Edits to a nanobody against a bacterial SnoaL-like domain-containing protein

Target sequence: MTHPLKLTWETYTASWKAATPTEKQTLFAQSLDPQCVYNDPNVAAQGWRELTAYMEAFHQQVPGGHFQTKTFVSHHQQSMATWNMLDGNGQVIGEGTSYGKYNDQGKLVAMTGFFAAA

Starting nanobody, numbered sequentially like the target: QVKLEESGGGSVQAGGSLRLSCAASGHISSNGIMGWFRQVPGKEREGVARIFTGSGVTWYADSVRDRFTISQDNAKNTVYLQMNSLKLEDTAIYYCTLINFGSRGFANAERVWGQGTQVTVSS

Computed backbone of the complex, before any changes:
């Protein structure tokens, strides 16, 4: 049986691949607190609106880009995941690690990604 | 390479207004993130406002929301920060920043900082 936090994490991960804002919002409603904070080495994005804008900027540079979880561990409403970044042809173009923090309803309130920057 | 030219800083009495400008030059991607951080000496920089230049989506720190407005002129690769109802605690060095995405998105993004401009608010 899949751990509930892993299901939440995978729902969030799928939102990076979703093609439209409506599809992203559906996945956000299942996985993200509306006040969630996303961080990586390049950006801080707060809330669904800013996160959507960042995801759209990503897709303009990497058409069809998305993420695939490699490993996932969790405890005490927190998670660590490793992942691959893939382009629209399925080629791995990057990898990284992300920290997740969840509220009492099992939704993500913080997502912090780590990867090498150029 | 990519450079940022900041202007508009200075001194003003509390309750007054200032407008900061930041013009980017060089090879600028069609979308990126521009905005301002500020720093009080001895403290860490904090984000003030930012705009996704492709979509126009904005963000503001809670301490400045409803008083500051970020806007852009994409034809000039320039962003503006209108700062109204200034308070003593807004005194800081304001740094413009740009995140310029490359063809591999996040993997070859370039972060650029301006030189900083002093904003001083007095009573």
């Amino acid at each position: 049986m899949t751990h509930p936090l892993k299901l939440t994490w995978e729902t969030y991960t799928a939102s990076w691949k979703a093609a439209t804002p409506t599809e992203k919002q559906t996945l956000f409603a299942q996985s993200l607190d509306p006040q969630c904070v996303y961080n990586d080495p390049n950006v801080a994005a707060q809330g669904w609106r800013e996160l959507t804008a960042y995801m759209e900027a990503f897709h303009q540079q990497v058409p069809g880009g998305h993420f695939q979880t490699k490993t996932f561990v969790s405890h005490h409403q927190q998670s660590m995941a490793t992942w691959n970044m893939l382009d629209g042809n399925g080629q791995v173009i990057g990898e990284g690690t992300s920290y997740g923090k969840y509220n009492d309803q099992g939704k993500l309130v913080a997502m912090t990604g780590f990867f090498a920057a150029a | 390479q990519v450079k940022l030219e900041e202007s508009g800083g200075g001194s003003v009495q509390a309750g007054g207004s200032l407008r900061l400008s930041c013009a980017a030059s060089g090879h600028i991607s069609s979308n990126g993130i521009m905005g301002w951080f500020r720093q009080v000496p001895g403290k860490e920089r904090e984000g003030v406002a930012r705009i996704f230049t492709g979509s126009g989506v904005t963000w503001y720190a809670d301490s400045v929301r409803d008083r500051f407005t970020i806007s852009q002129d994409n034809a000039k690769n320039t962003v503006y920060l209108q700062m109204n109802s200034l308070k003593l605690e807004d005194t800081a060095i304001y740094y413009c920043t740009l995140i310029n995405f490359g063809s591999r998105g996040f993997a070859n993004a370039e972060r650029v900082w301006g030189q900083g401009t002093q904003v001083t608010v007095s009573s």

All structures and binding effects described here are computational predictions, and none has been measured.

The first mutant combines I99Q and F106I in the nanobody's CDR3, and predicted affinity falls sharply. In the starting design, the initial reference, I99 rests against target N42, while F106 lies among target W16, Y54, F58, F67 and F115. The mutant cannot be placed reliably. Losing a ring from that aromatic cluster is a plausible cause, though I99Q may contribute.

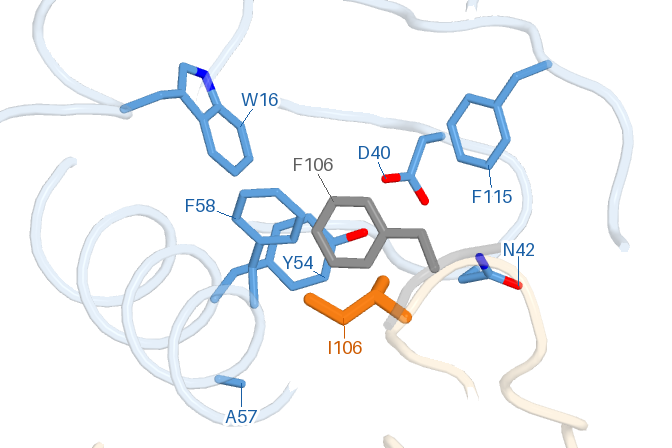
F106I near target W16, Y54, F58 and F115, with the old side chain gray, the new one orange and target residues blue. Throughout, dashed lines are the polar contacts of just the one model drawn; the description keeps to bonds found in a majority of the models.

With W59Y in CDR2, computed binding goes down. The tryptophan hydrogen-bonds to target Q46 and leans on target E50. Tyrosine touches both but lacks the bond, which suggests that its hydroxyl cannot stand in for the indole NH.

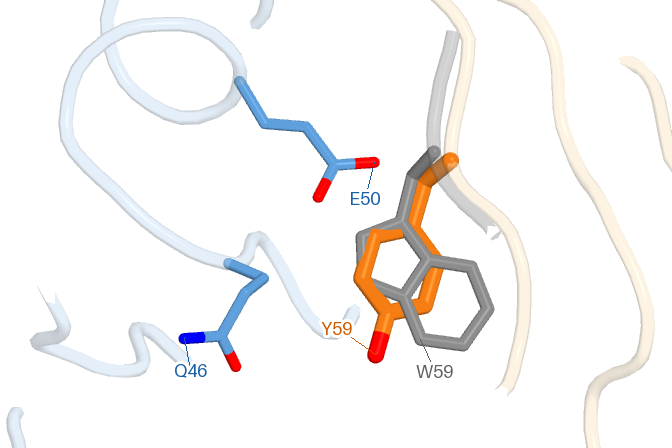
W59Y beside target Q46 and E50.

F52I, also in CDR2, is predicted to bind far more weakly. F52 lies against E50, A53 and Y54 of a target helix, and with isoleucine no dependable arrangement emerges. A branched side chain probably cannot cover this surface as a flat ring does.

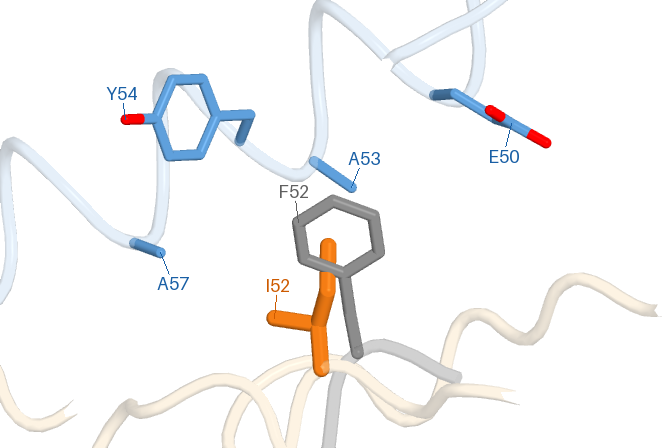
F52I with target E50, A53, Y54 and A57.

Next come R104I and F106V in CDR3, and the modelled interface deteriorates severely. Isoleucine cannot supply R104's side-chain hydrogen bond to the backbone of target I93, and valine offers much less surface than F106 to the target's aromatics. The mutant's position is uncertain, and either edit could be responsible.

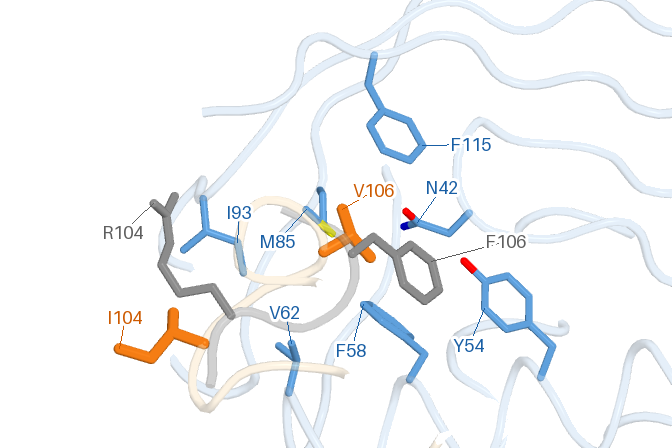
R104I and F106V with target Y54, F58, I93 and F115.

A107L in CDR3 makes predicted affinity rise greatly. Alanine only grazes target A118, whereas leucine reaches target M85 and F115 and its backbone hydrogen-bonds to target N42. Nanobody N108 now engages target A118, F106 trades target W16 and F115 for Q61, and R104 loses its bond. Covering a hydrophobic patch seems to outweigh those losses. This mutant becomes the reference.

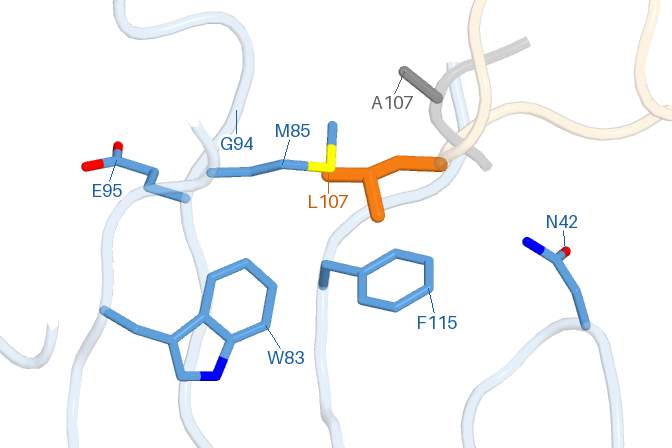
A107L among target N42, W83, M85 and F115.

Adding S55Y in CDR2 and A109Y in CDR3 sends computed binding far down. Y55 reaches target E56 and A57, which serine scarcely engaged, and bonds to the E56 backbone. Y109 adds target A117 to alanine's contact with N42. However, the hydrogen bonds from nanobody W59 to target Q46 and from L107 to target N42 disappear, so the bulky rings may displace more useful contacts.

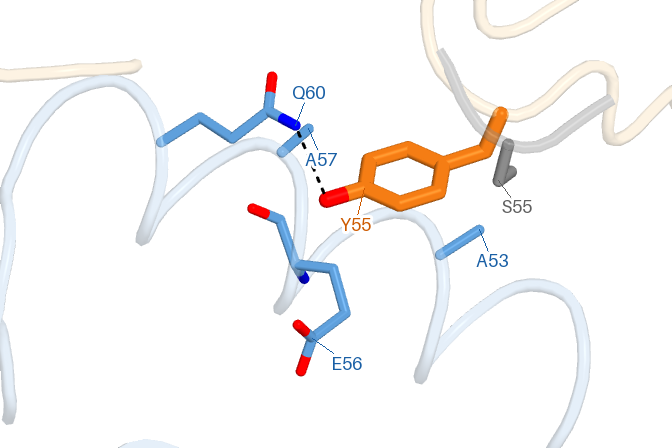
S55Y beside target A53, E56, A57 and Q60.

For I99V with R111K, both in CDR3, predicted affinity increases. Valine only brushes target N42 and V43, where isoleucine sat against V43. Lysine bonds to the backbone of target P41, where arginine bonded to that of N42. Smaller side chains may fit this target loop more comfortably, but the contacts show no obvious gain and neither edit can be credited alone. Both enter the reference.

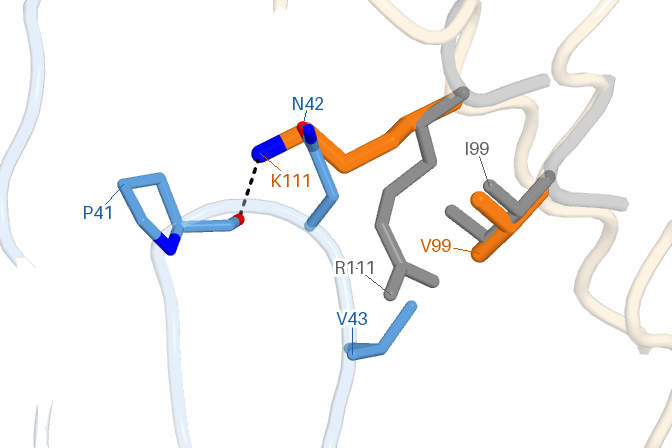
I99V and R111K near target P41, N42 and V43.

R50D in CDR2 causes a steep fall in predicted affinity. The arginine forms a salt bridge with target E50, touches target A44 and hydrogen-bonds to its backbone. Aspartate is shorter and would bring negative charge toward the glutamate, which likely explains why no convincing complex forms.

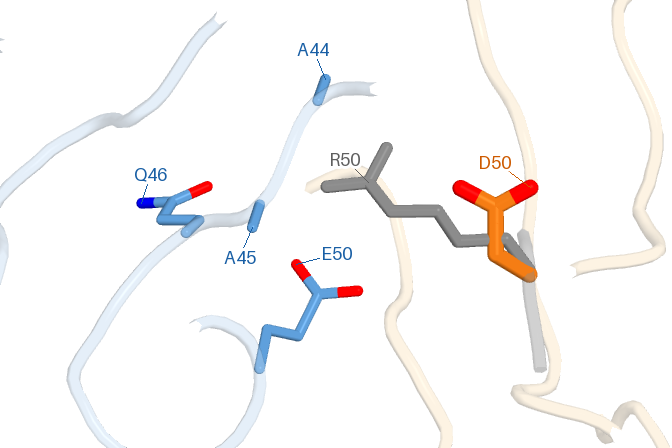
R50D near target A44 and E50, with the mutant laid onto the earlier design's pose.

W59Y is tried on the updated reference, and the mutant is predicted to bind more weakly. Tyrosine again touches target Q46 and E50 without the hydrogen bond, and nanobody R50 again loses its packing against target A44. The repeat supports a specific role for tryptophan.

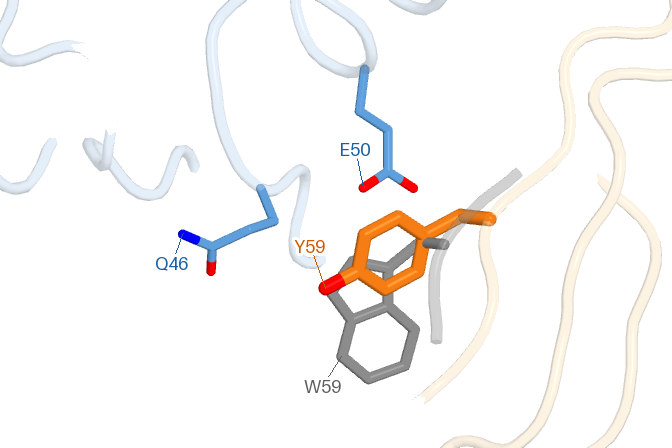
W59Y with target Q46 and E50.

With G102L and A109I in CDR3, predicted affinity decreases. L102 gains a backbone hydrogen bond to target Q61, which glycine hardly touched, and I109 keeps alanine's contact with target N42. Meanwhile nanobody L107 loses both target M85 and its bond to N42. The added bulk may shift the loop off a better seat.

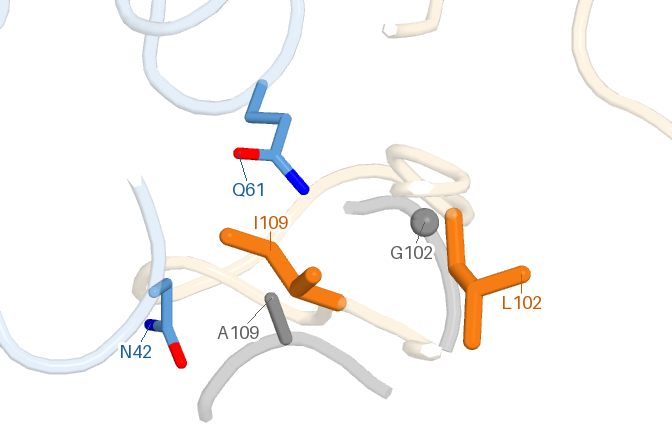
G102L and A109I with target N42 and Q61.

Computed binding goes down with L107I. Isoleucine retains leucine's contacts with target M85 and F115 and the backbone bond to N42, so the contacts do not explain the result. Branching next to the backbone may fit less well.

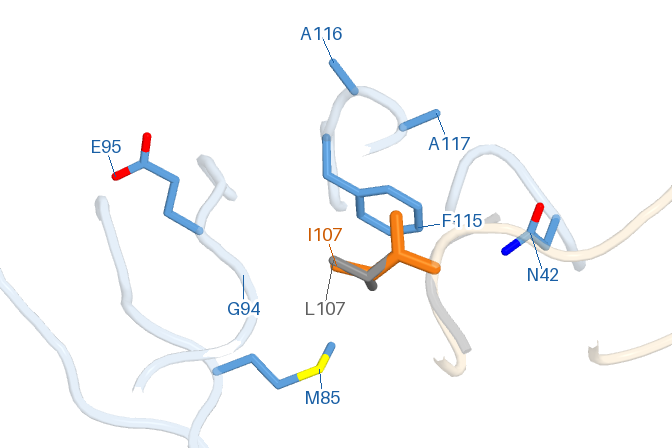
L107I near target N42, M85 and F115.

L107V is also predicted to bind more weakly than the reference. Valine keeps target M85 but loses F115 and the bond to N42. It branches at the same point as isoleucine and appears too short to span the patch.

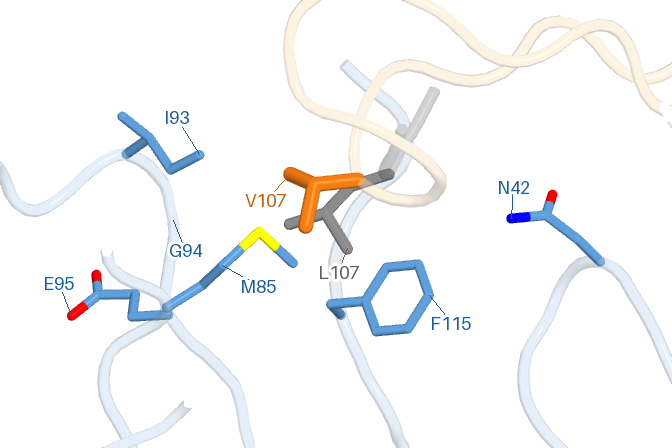
L107V near target N42, M85 and F115.

The CDR3 pair F106Y and N108F makes the modelled interface deteriorate greatly. Y106 keeps target Y54 and F58, leaves Q61 and adds F67, M85 and F115. Its backbone bonds to target N42, while that of L107 no longer does. F108 finds no lasting partner, whereas asparagine bonded to the backbone of target A118. Either that loss or a hydroxyl in hydrophobic surroundings could be costly.

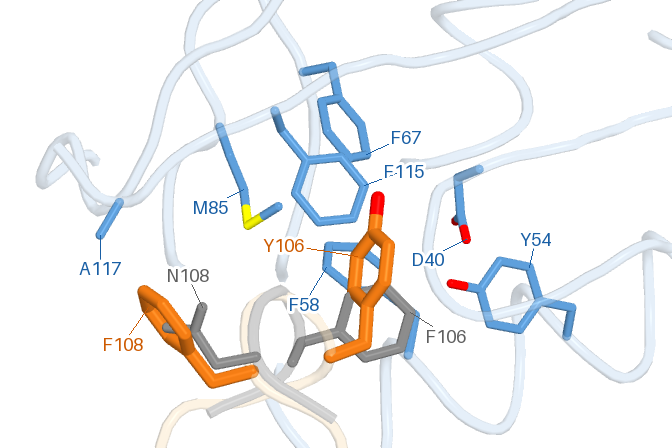
F106Y and N108F with target Y54, F58, F67, M85, F115 and A117.

Combining F52P and W59Y in CDR2 makes predicted affinity fall a long way. No trustworthy placement remains to compare with F52 on the target helix or W59 on target Q46. W59Y alone costs less, so proline probably adds damage by removing the ring and constraining the backbone.

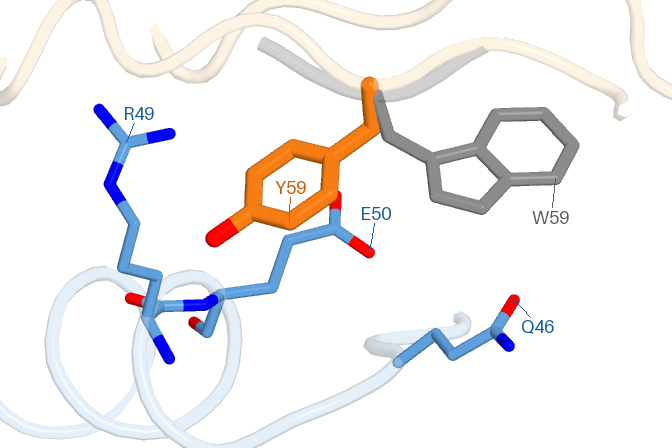
W59Y near target Q46, R49 and E50, with the mutant laid onto the earlier design's pose.

R50Y in CDR2 with L107F in CDR3 is predicted to bind much more weakly, and how it would dock is unclear. Tyrosine cannot form arginine's salt bridge to target E50, and phenylalanine may crowd the space leucine occupies by target M85 and F115. Their effects cannot be separated.

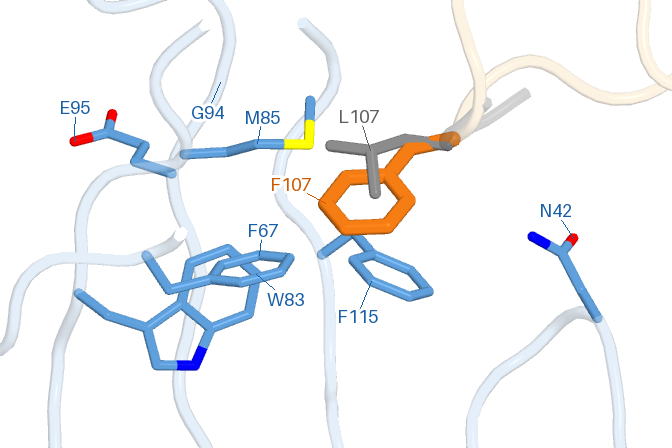
L107F among target F67, W83, M85 and F115.

V99S in CDR3 brings a large decrease in predicted affinity. Valine merely skims target N42 and V43, while serine gains a hydrogen bond to the N42 backbone. Nanobody F101 leaves target A57 and other loop contacts shift, but none clearly accounts for so large a drop. A hydrophobic residue here may support the shape of CDR3.

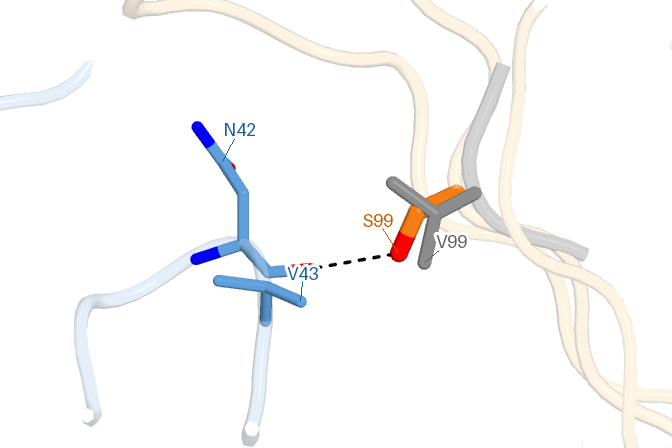
V99S beside target N42 and V43.

With G54R in CDR2 and A109P in CDR3, the modelled interface improves. Glycine had no stable contact, whereas arginine lies against target Q60 and hydrogen-bonds to it, as nanobody N31 loses its own bond there. Proline keeps alanine's contact with target N42 and may stiffen the loop. The backbones of nanobody G102 and R104 gain bonds to target Q61, though F101 leaves target A57 and Q61. The gain belongs to the pair, and both edits join the reference.

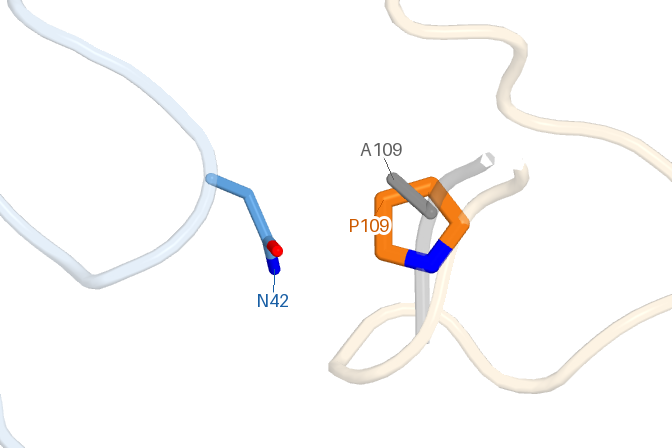
A109P beside target N42.

L107R leaves computed binding essentially unchanged, and the reference keeps leucine. Arginine preserves the contacts with target M85 and F115 and the backbone bond to N42, perhaps because its long hydrocarbon stem substitutes for leucine. Elsewhere, the nanobody loses hydrogen bonds to target Q60 and Q61, while its F101 and F106 gain packing on target A57.

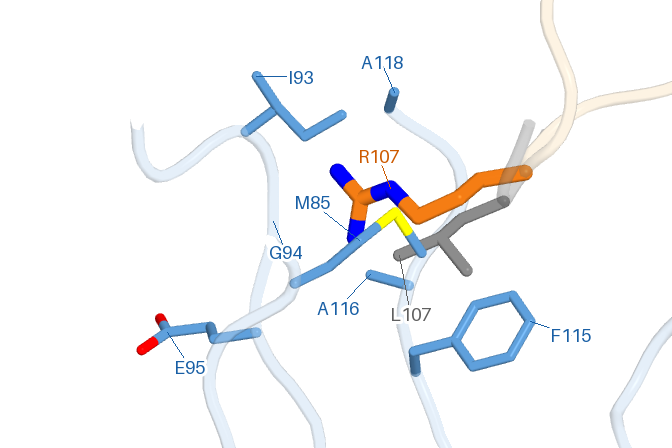
L107R near target M85, E95 and F115.

The best design carries G54R, I99V, A107L, A109P and R111K. It has a confidently modelled interface and is predicted to bind far more tightly than the start.

Final sequence: QVKLEESGGGSVQAGGSLRLSCAASGHISSNGIMGWFRQVPGKEREGVARIFTRSGVTWYADSVRDRFTISQDNAKNTVYLQMNSLKLEDTAIYYCTLVNFGSRGFLNPEKVWGQGTQVTVSS

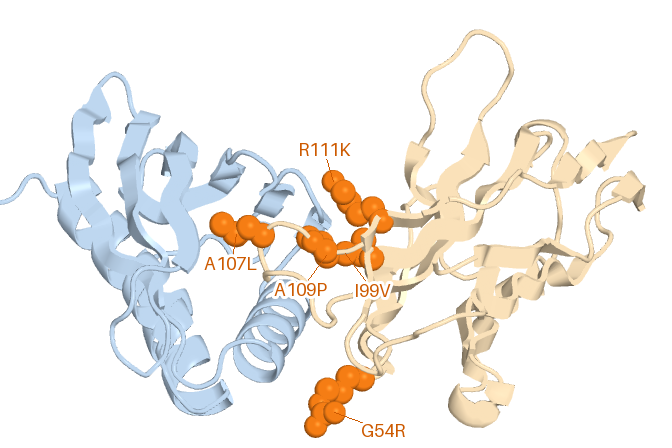
The final complex, with the target pale blue, the nanobody pale orange and side chains that differ from the start as orange spheres.

Against this target, the predictions favor a CDR2 with arginine at 50 to pair with target E50, phenylalanine at 52 against the helix, and tryptophan at 59 to bond with target Q46. In CDR3 they favor leucine at 107 over target M85 and F115, with arginine tolerated, and a hydrophobic residue such as valine at 99. They also support keeping F106 against target Y54 and F58, and N108 at target A118, although these were only changed alongside other residues. Nanobody R54 with P109, and V99 with K111, are favored as pairs.

The predictions disfavor an acid at nanobody position 50, loss of the ring at 52, tyrosine at 59, serine at 99, and short or beta-branched side chains at 107. Pairs placing tyrosine or isoleucine at 109 also fare poorly. Extra contacts alone are a poor guide, since several mutants gain them while predicted affinity falls.